# Antibody variants against a PadR-like transcriptional regulator

A tyrosine on a helix, offering both an aromatic face and a hydrogen-bonding hydroxyl, was the most distinctive residue of this site. The target was a PadR-like family transcriptional regulator from Bacillota, and the binder was an antibody Fv. All structures and binding effects described here were computed, and none was measured.

Target sequence: MNELILKKYIPMTETTYYTLLALNEPRHGYAIMQFISELTQKRIQMGTGTLYTMLGRLVEDRLIKIVSQDSVKKVYHITEEGNELIKMEIDRLTHQLENGEQIYGK

Starting design: VH: QVQLVQSGAEVKKPGSSVKVSCKASGYNILDYITEWVRQAPGQGLEWMGIIIPWDDVADYNQRFKGRVTITADESTSTAYMELSSLRSEDTAVYYCARYASLDTMYLLLWGQGTLVTVSS VL: DIVMTQTPLSLSVTPGQPASISCRSSQSLLDGDGKTLLHWYLQKPGQSPQLLIYEASNRASGVPDRFSGSGSGTDFTLKISRVEAEDVGVYYCMQMLEMPATFGQGTKLEIK

Predicted structure:
């Protein structure tokens, strides 16, 4: 894992986190918005411009890729590097949860 | 100069269709998100839909129930809005508007508006 | 759909006096990146709408500093510290958080 990527994305923002989760399956950009809104029961909603700017950065950083662009709209999918990164963030969040439960209980 | 220039006013009969053009001058239509808004005489503004040209995605206000189609043509740098099955209540000024930039969420550049009059 | 409610719908102001327009949304306009997607537009007679305030409180380029926006969540205000003759028109708030984007009903500002 590239150390510059780790520094840039860990700890991960919620919008990045849920975007990478949405791209566990191939999706076009607008479908990502709908998926995140539904998954979080509208707690996280993203404007279209904000989403597409973030998608561009994630492609540039090779965390997601475009898997179809011939005769159809752009479809994005998480890369192996993106999968490693999301798993590291999940581990970090799990550790935070465990520490919090140890001190404050459920 | 950067501007949006719309097609001229139209008079239509009920049941017909209208296609309003919105030409991007001074920039490439593919680099920005464009939305369409209308205003009936003496009324407020009503959002009609959006086009994200690089994603080839358009989405619409469900109030129009599939009567609206929004497209963009790269070769002419022009967006189009087509409204079908026209009714008298579709009489309005139709605007195209562009986002300020890719990472902003507000409309900055507006076309001059196109009056569409639907009358028998 | 997010309902946007403006008050008042009409405002008659003596030149030089302040004006205040309220906009309330049926749900929070805060997006996932912490931006408030509430914008204010002025439509002068016979013209296209023009942006005044974006993201609740930021003045657009070229907008006089007598215009200010405030608020968060669901409750927003546009203020004009000293109304001038050129400020006449209809003011609209607009949300761009959720599709369809929606506008308030408009507030018509007139000079007494």
């Amino acid at each position: 894992m590239n150390e510059l990527i780790l520094k840039k994305y860990i700890p991960m923002t919620e919008t990045t986190y849920y975007t990478l989760l949405a791209l566990n399956e191939p999706r076009h950009g607008y479908a990502i918005m709908q998926f995140i809104s539904e998954l979080t029961q509208k707690r996280i909603q993203m404007g279209t411009g904000t989403l597409y700017t973030m998608l561009g950065r994630l492609v540039e950083d090779r965390l997601i890729k475009i898997v179809s662009q011939d005769s159809v709209k752009k479809v994005y999918h998480i890369t192996e590097e993106g999968n490693e990164l999301i798993k590291m963030e999940i581990d970090r969040l799990t550790h935070q949860l465990e520490n919090g439960e140890q001190i404050y209980g459920k | 100069q950067v501007q949006l220039v719309q097609s001229g006013a139209e008079v239509k009969k009920p049941g017909s269709s209208v296609k309003v053009s919105c030409k991007a001058s001074g920039y490439n239509i593919l680099d920005y998100i464009t939305e369409w808004v209308r205003q009936a005489p003496g009324q407020g503004l009503e959002w009609m839909g959006i086009i994200i040209p690089w994603d080839d995605v358009a989405d619409y206000n469900q109030r129009f129930k599939g009567r609206v189609t929004i497209t963009a043509d790269e070769s002419t740098s022009t967006a189009y809005m087509e409204l079908s099955s026209l009714r008298s209540e579709d009489t309005a000024v139709y605007y195209c508007a562009r986002y300020a930039s890719l990472d902003t969420m507000y409309l900055l550049l507006w076309g001059q508006g196109t009056l569409v009059t639907v009358s028998s | 759909d997010i309902v946007m409610t403006q008050t008042p719908l009409s405002l008659s102001v003596t030149p030089g006096q302040p004006a205040s327009i309220s906009c309330r949304s049926s749900q929070s306009l805060l997006d996932g990146d912490g931006k408030t997607l509430l914008h204010w537009y002025l439509q002068k007679p016979g013209q296209s709408p023009q942006l005044l305030i974006y993201e609740a409180s930021n003045r657009a380029s070229g907008v006089p500093d007598r215009f200010s926006g405030s608020g968060s969540g669901t409750d927003f205000t546009l203020k004009i510290s000293r109304v001038e003759a050129e400020d006449v028109g209809v003011y609209y708030c607009m949300q761009m958080l959720e599709m369809p984007a929606t506008f308030g009903q408009g507030t018509k500002l007139e000079i007494k």

That tyrosine was target Y52. Binder residues are marked HC (heavy chain) or LC (light chain) and numbered sequentially along each chain, rather than by an antibody scheme. Each trial was compared with the parent, the best design up to that point. The starting design could not be placed reliably on the target.

## 1. HC I33T

HC I33T lowered predicted affinity. Threonine made this CDR-H1 side chain smaller and more polar, but neither version had a pose dependable enough to explain the loss.

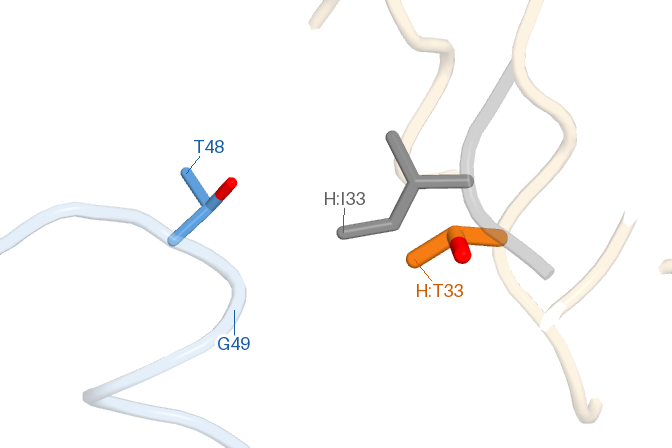
HC I33T near target T48 and G49, with the old side chain gray, the new one orange and target residues blue. Throughout, dashed lines are the polar contacts of just the one model drawn; a bond that most other predictions lack is treated as absent in the text.

## 2. HC I33L

HC I33L scored below the parent. Leucine kept the size and hydrophobicity of isoleucine while moving its branch point. The pose remained uncertain, so no contact could be blamed.

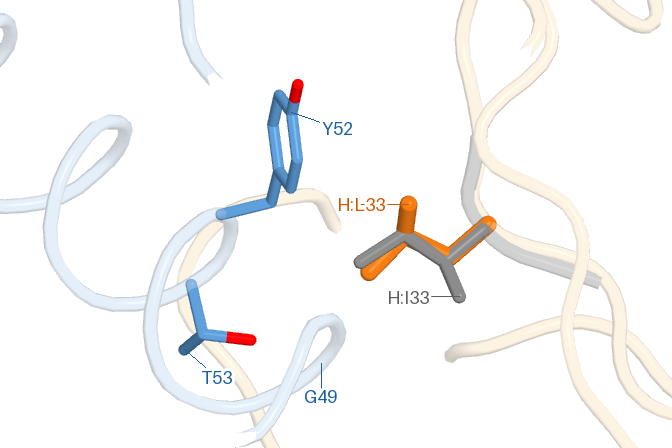
HC I33L near target G49, Y52 and T53, with the old binder laid onto the new pose.

## 3. HC D55L

The predicted effect of HC D55L was negative. This CDR-H2 mutation exchanged a carboxylate for a hydrocarbon unable to form hydrogen bonds. Neither model established the side chain's partners.

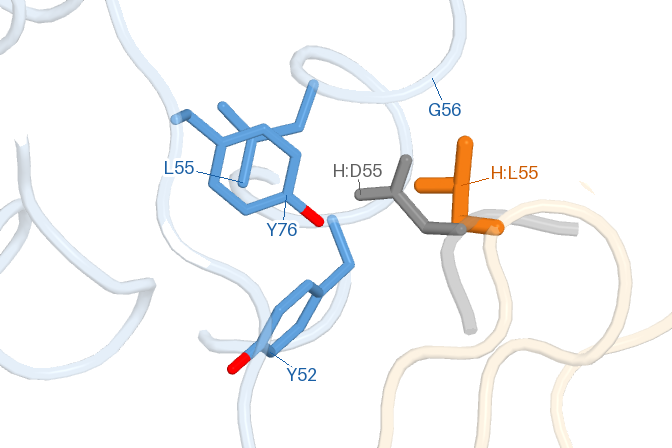
HC D55L near target Y52, L55, G56 and Y76, with the old binder superposed on the new pose.

## 4. HC Y99F

With HC Y99F, predicted affinity was lower. The CDR-H3 ring lost only its hydroxyl. That group may have served the loop or the interface, but the poses were too uncertain to tell.

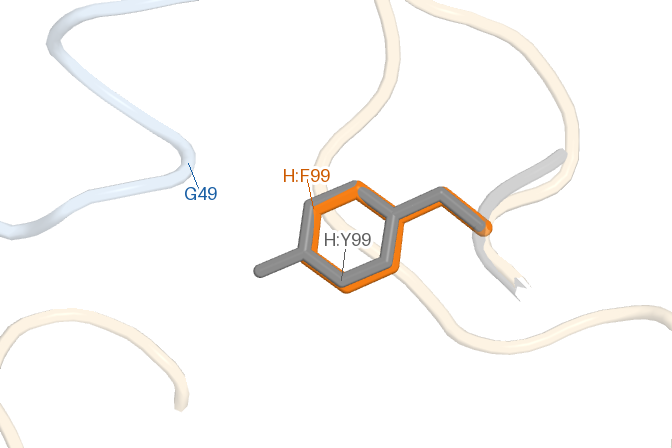
HC Y99F near target G49, with the old binder overlaid on the new pose.

## 5. HC D55Q

HC D55Q had a negative predicted effect. Glutamine could still form hydrogen bonds, but was longer and neutral. Polarity alone seemed insufficient here, although no trustworthy pose supported that reading.

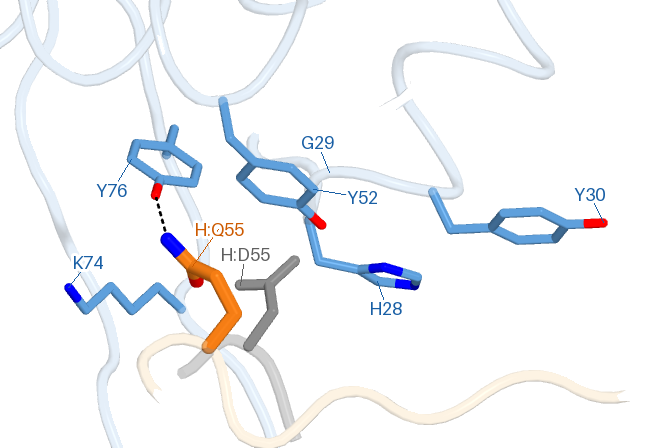
HC D55Q among target H28, G29, Y30, Y52, K74 and Y76.

## 6. HC I33Y

HC I33Y scored below the parent. The aromatic ring left the placement unresolved. Isoleucine had outperformed smaller, equally sized and larger replacements, and it stayed without a structural explanation.

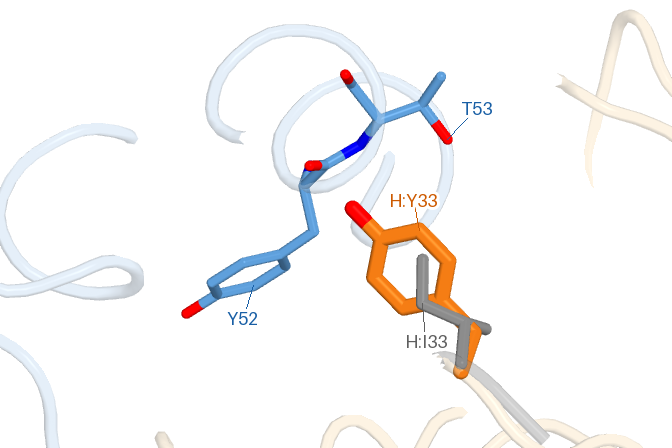
HC I33Y near target Y52 and T53, with the old binder superposed on the new pose.

## 7. HC I52P

Predicted affinity was lower with HC I52P. Proline restricts the backbone and removes its amide hydrogen, which may have distorted CDR-H2. No reliable contacts were available to check this.

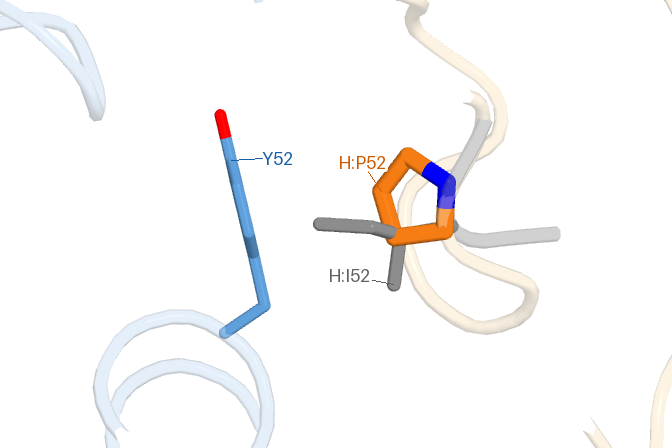
HC I52P near target Y52, with the old binder overlaid on the new pose.

## 8. HC L102Q

HC L102Q scored above the parent and was carried forward. The complex now had a credible pose, though the new CDR-H3 glutamine only grazed target Y52. A polar side chain may have suited the loop's surroundings better than leucine, but so slight a contact did not explain the gain.

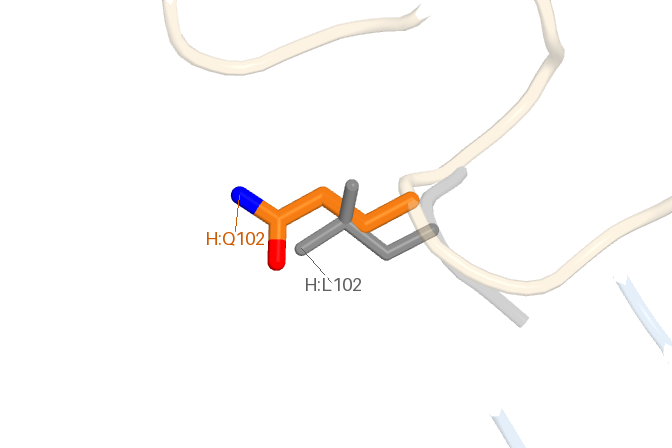
HC L102Q, with the old binder laid onto the new pose and no target residue close enough to draw.

## 9. HC D103S

HC D103S gave higher predicted affinity and joined HC L102Q in the parent. The CDR-H3 aspartate had rested against target T53, with a backbone hydrogen bond to it. Serine made those kinds of contact with target R57 instead and also hydrogen-bonded to target E60. A small neutral hydroxyl plausibly suited this acidic neighbour better than a carboxylate.

The pose shifted as well. HC I52 met target T48, and HC W54 exchanged a backbone hydrogen bond with target K74 for packing against it. HC D55 gained a hydrogen bond to the backbone of target K74 and lost one to that of target Y30, while HC V57 left target Y30. The benefit therefore could not be assigned to any single contact.

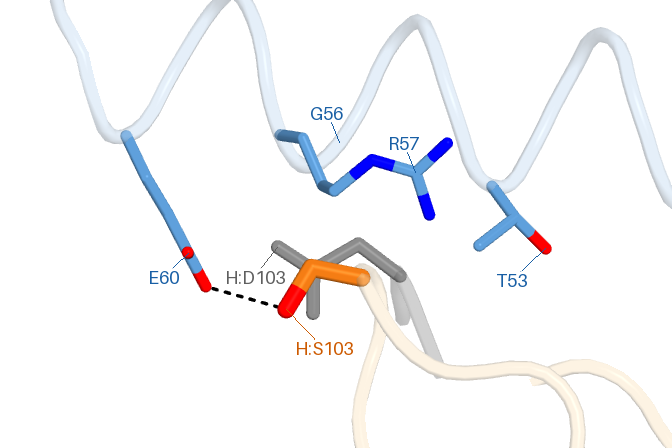
HC D103S near target T53, G56, R57 and E60, with the old binder superposed on the new pose.

## 10. HC S103F

The predicted effect of HC S103F was strongly negative. Phenylalanine lay against target G56, R57 and E60, but serine's hydrogen bond to E60 and the backbone bond to R57 were gone. Elsewhere, LC M99 reached target G47 and LC D33 lost its hydrogen bond to target T16. Added packing apparently could not replace polar contacts on this charged stretch of helix.

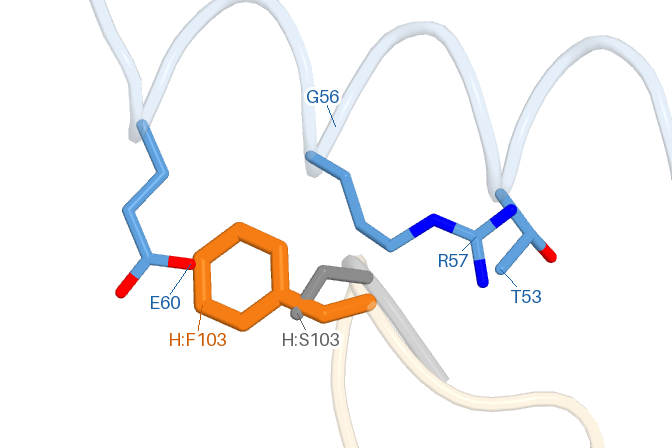
HC S103F beside target T53, G56, R57 and E60.

## 11. HC D55Y

HC D55Y scored far below the parent. Aspartate had hydrogen-bonded to the backbone of target G29 and K74, and had both touched and hydrogen-bonded to target Y52. With tyrosine, the binder could no longer be placed reliably. Together with the leucine and glutamine results, this suggested a preference for a short carboxylate.

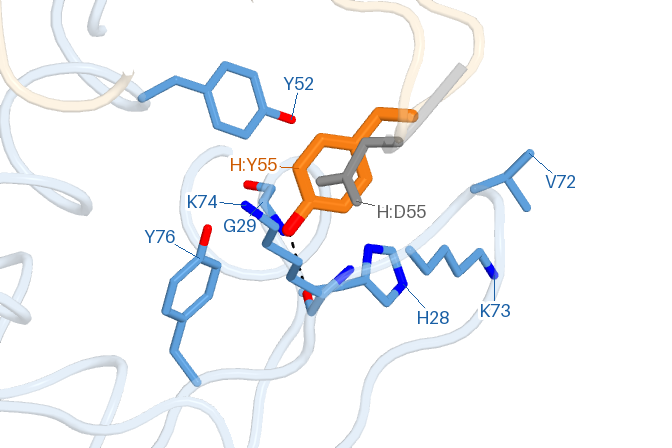
HC D55Y among target residues including G29, Y52, K74 and Y76.

## 12. HC W54E

Predicted affinity was much lower with HC W54E. The CDR-H2 tryptophan had packed against target Y52 and K74, with a backbone hydrogen bond to target K73. Glutamate kept those packing partners, moved the backbone bond to K74, and added a salt bridge with K74 and a hydrogen bond to target Y76.

The binder also shifted. HC I52 moved from target T48 to Y30, and HC D59 lost its hydrogen bond to target T48. HC D55 settled against target H28 and G29 but lost its bond to the target K74 backbone. The new polar contacts probably could not repay the loss of the broad indole surface and the hold on target T48.

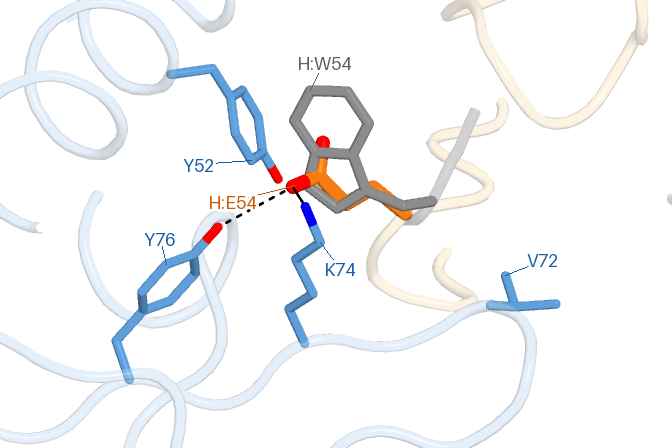
HC W54E beside target Y52, V72, K74 and Y76.

## 13. HC W54Y

HC W54Y had a negative predicted effect. Tyrosine still lay against target Y52 and K74, but the backbone bond to target K73 disappeared. HC D55 again lost its bond to target K74, while HC Y99 gained contact with target T53. The penalty was milder than with glutamate, consistent with a smaller ring partly standing in for tryptophan.

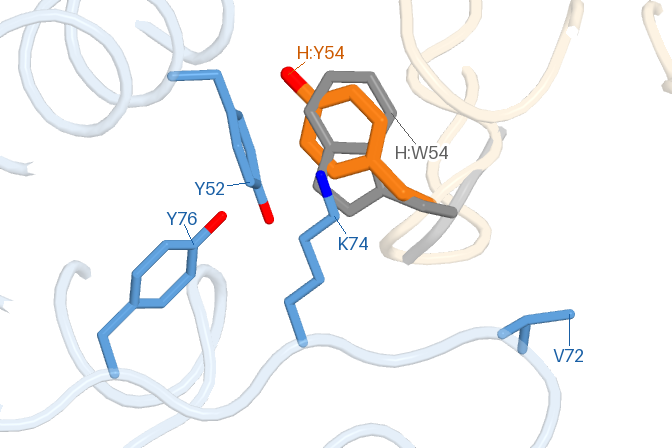
HC W54Y beside target Y52, V72, K74 and Y76.

## 14. HC I52V

HC I52V had a positive predicted effect and was kept. Isoleucine had touched target T48 and Y52, whereas valine touched only Y52. HC I50 now packed against target T48 and HC V57 returned to target Y30, although LC D33 lost its hydrogen bond to target T16. Trimming the side chain, without proline's backbone constraint, may have let neighbouring CDR-H2 residues seat better.

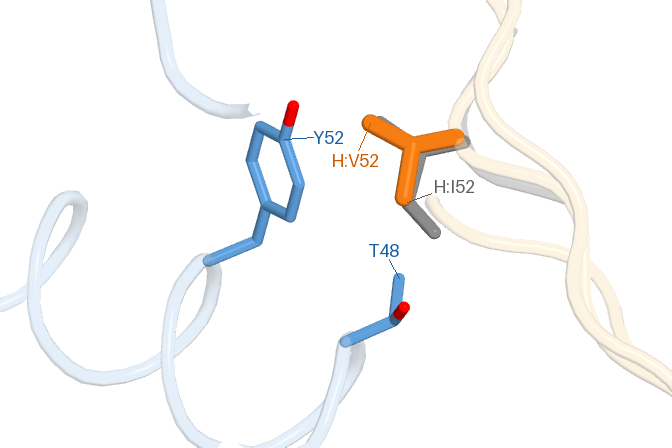
HC I52V beside target T48 and Y52.

## 15. LC G32S

LC G32S left predicted affinity about the same and was not carried forward. The CDR-L1 glycine had only brushed target T13, while serine hydrogen-bonded to target T15. HC I50 lost its contact with target T48, so the gain and loss may have cancelled.

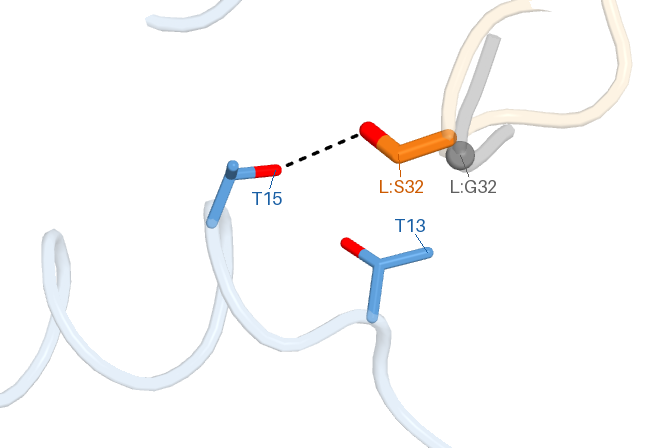
LC G32S beside target T13 and T15.

## 16. HC S103D

HC S103D scored far below the parent. Both side chains lay against target G56 and R57, but restoring aspartate replaced the hydrogen bond to target E60 with a close approach of negative charges. Repulsion was the likely cause, in keeping with the reverse mutation in trial 9.

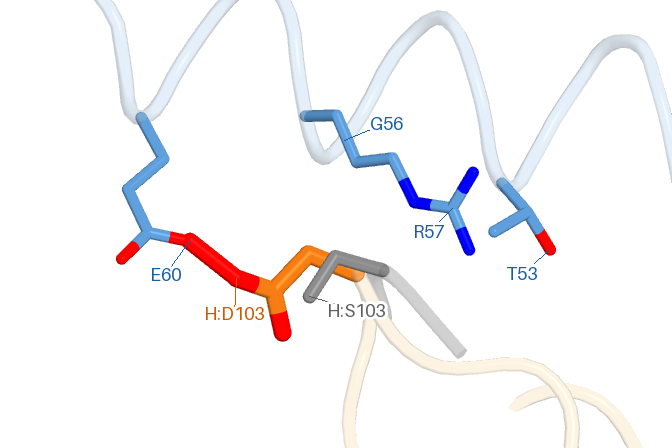
HC S103D beside target T53, G56, R57 and E60.

## The resulting design and the target's preferences

The best design carried HC I52V/L102Q/D103S. Its predicted affinity was far higher than the starting design's, and its interface was modelled with moderate confidence.

Final design: VH: QVQLVQSGAEVKKPGSSVKVSCKASGYNILDYITEWVRQAPGQGLEWMGIIVPWDDVADYNQRFKGRVTITADESTSTAYMELSSLRSEDTAVYYCARYASQSTMYLLLWGQGTLVTVSS VL: DIVMTQTPLSLSVTPGQPASISCRSSQSLLDGDGKTLLHWYLQKPGQSPQLLIYEASNRASGVPDRFSGSGSGTDFTLKISRVEAEDVGVYYCMQMLEMPATFGQGTKLEIK

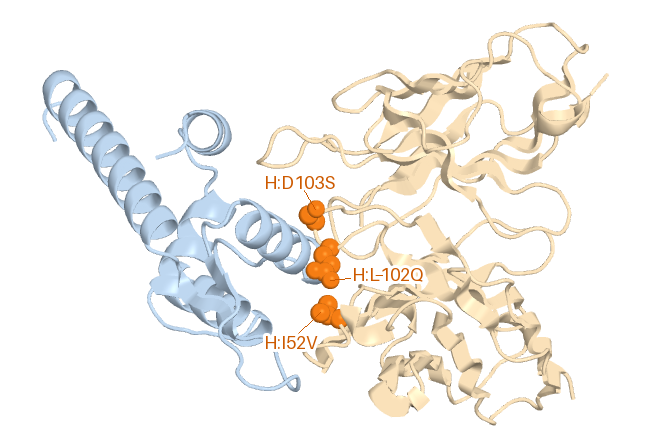
The whole final complex, with the target pale blue, the binder pale orange and the side chains changed by HC I52V/L102Q/D103S as orange spheres.

Much of the modelled interface came from CDR-H2 gathered around target Y52. The predictions favored a large aromatic at HC W54, which covered target Y52 and K74 and hydrogen-bonded to target Y76. They also favored a short carboxylate at HC D55, bonded to target Y52 and the target G29 backbone, and a compact hydrophobic residue at HC V52. HC I50 and HC D59 engaged target T48, and HC V57 met target Y30, though these positions were never varied.

In CDR-H3, the predictions favored glutamine over leucine at HC 102 and a small neutral hydrogen-bond donor at HC 103, facing target E60. HC M105 lay on target G49 and T53, and LC D33 formed a salt bridge with target R57, both untested by mutation.

The changes to avoid, by these predictions, were an acid or a bulky ring at HC 103, a smaller residue at HC 54, proline at HC 52 and replacement of HC D55. HC I33 and HC Y99 were also best left alone, for reasons the models did not reveal.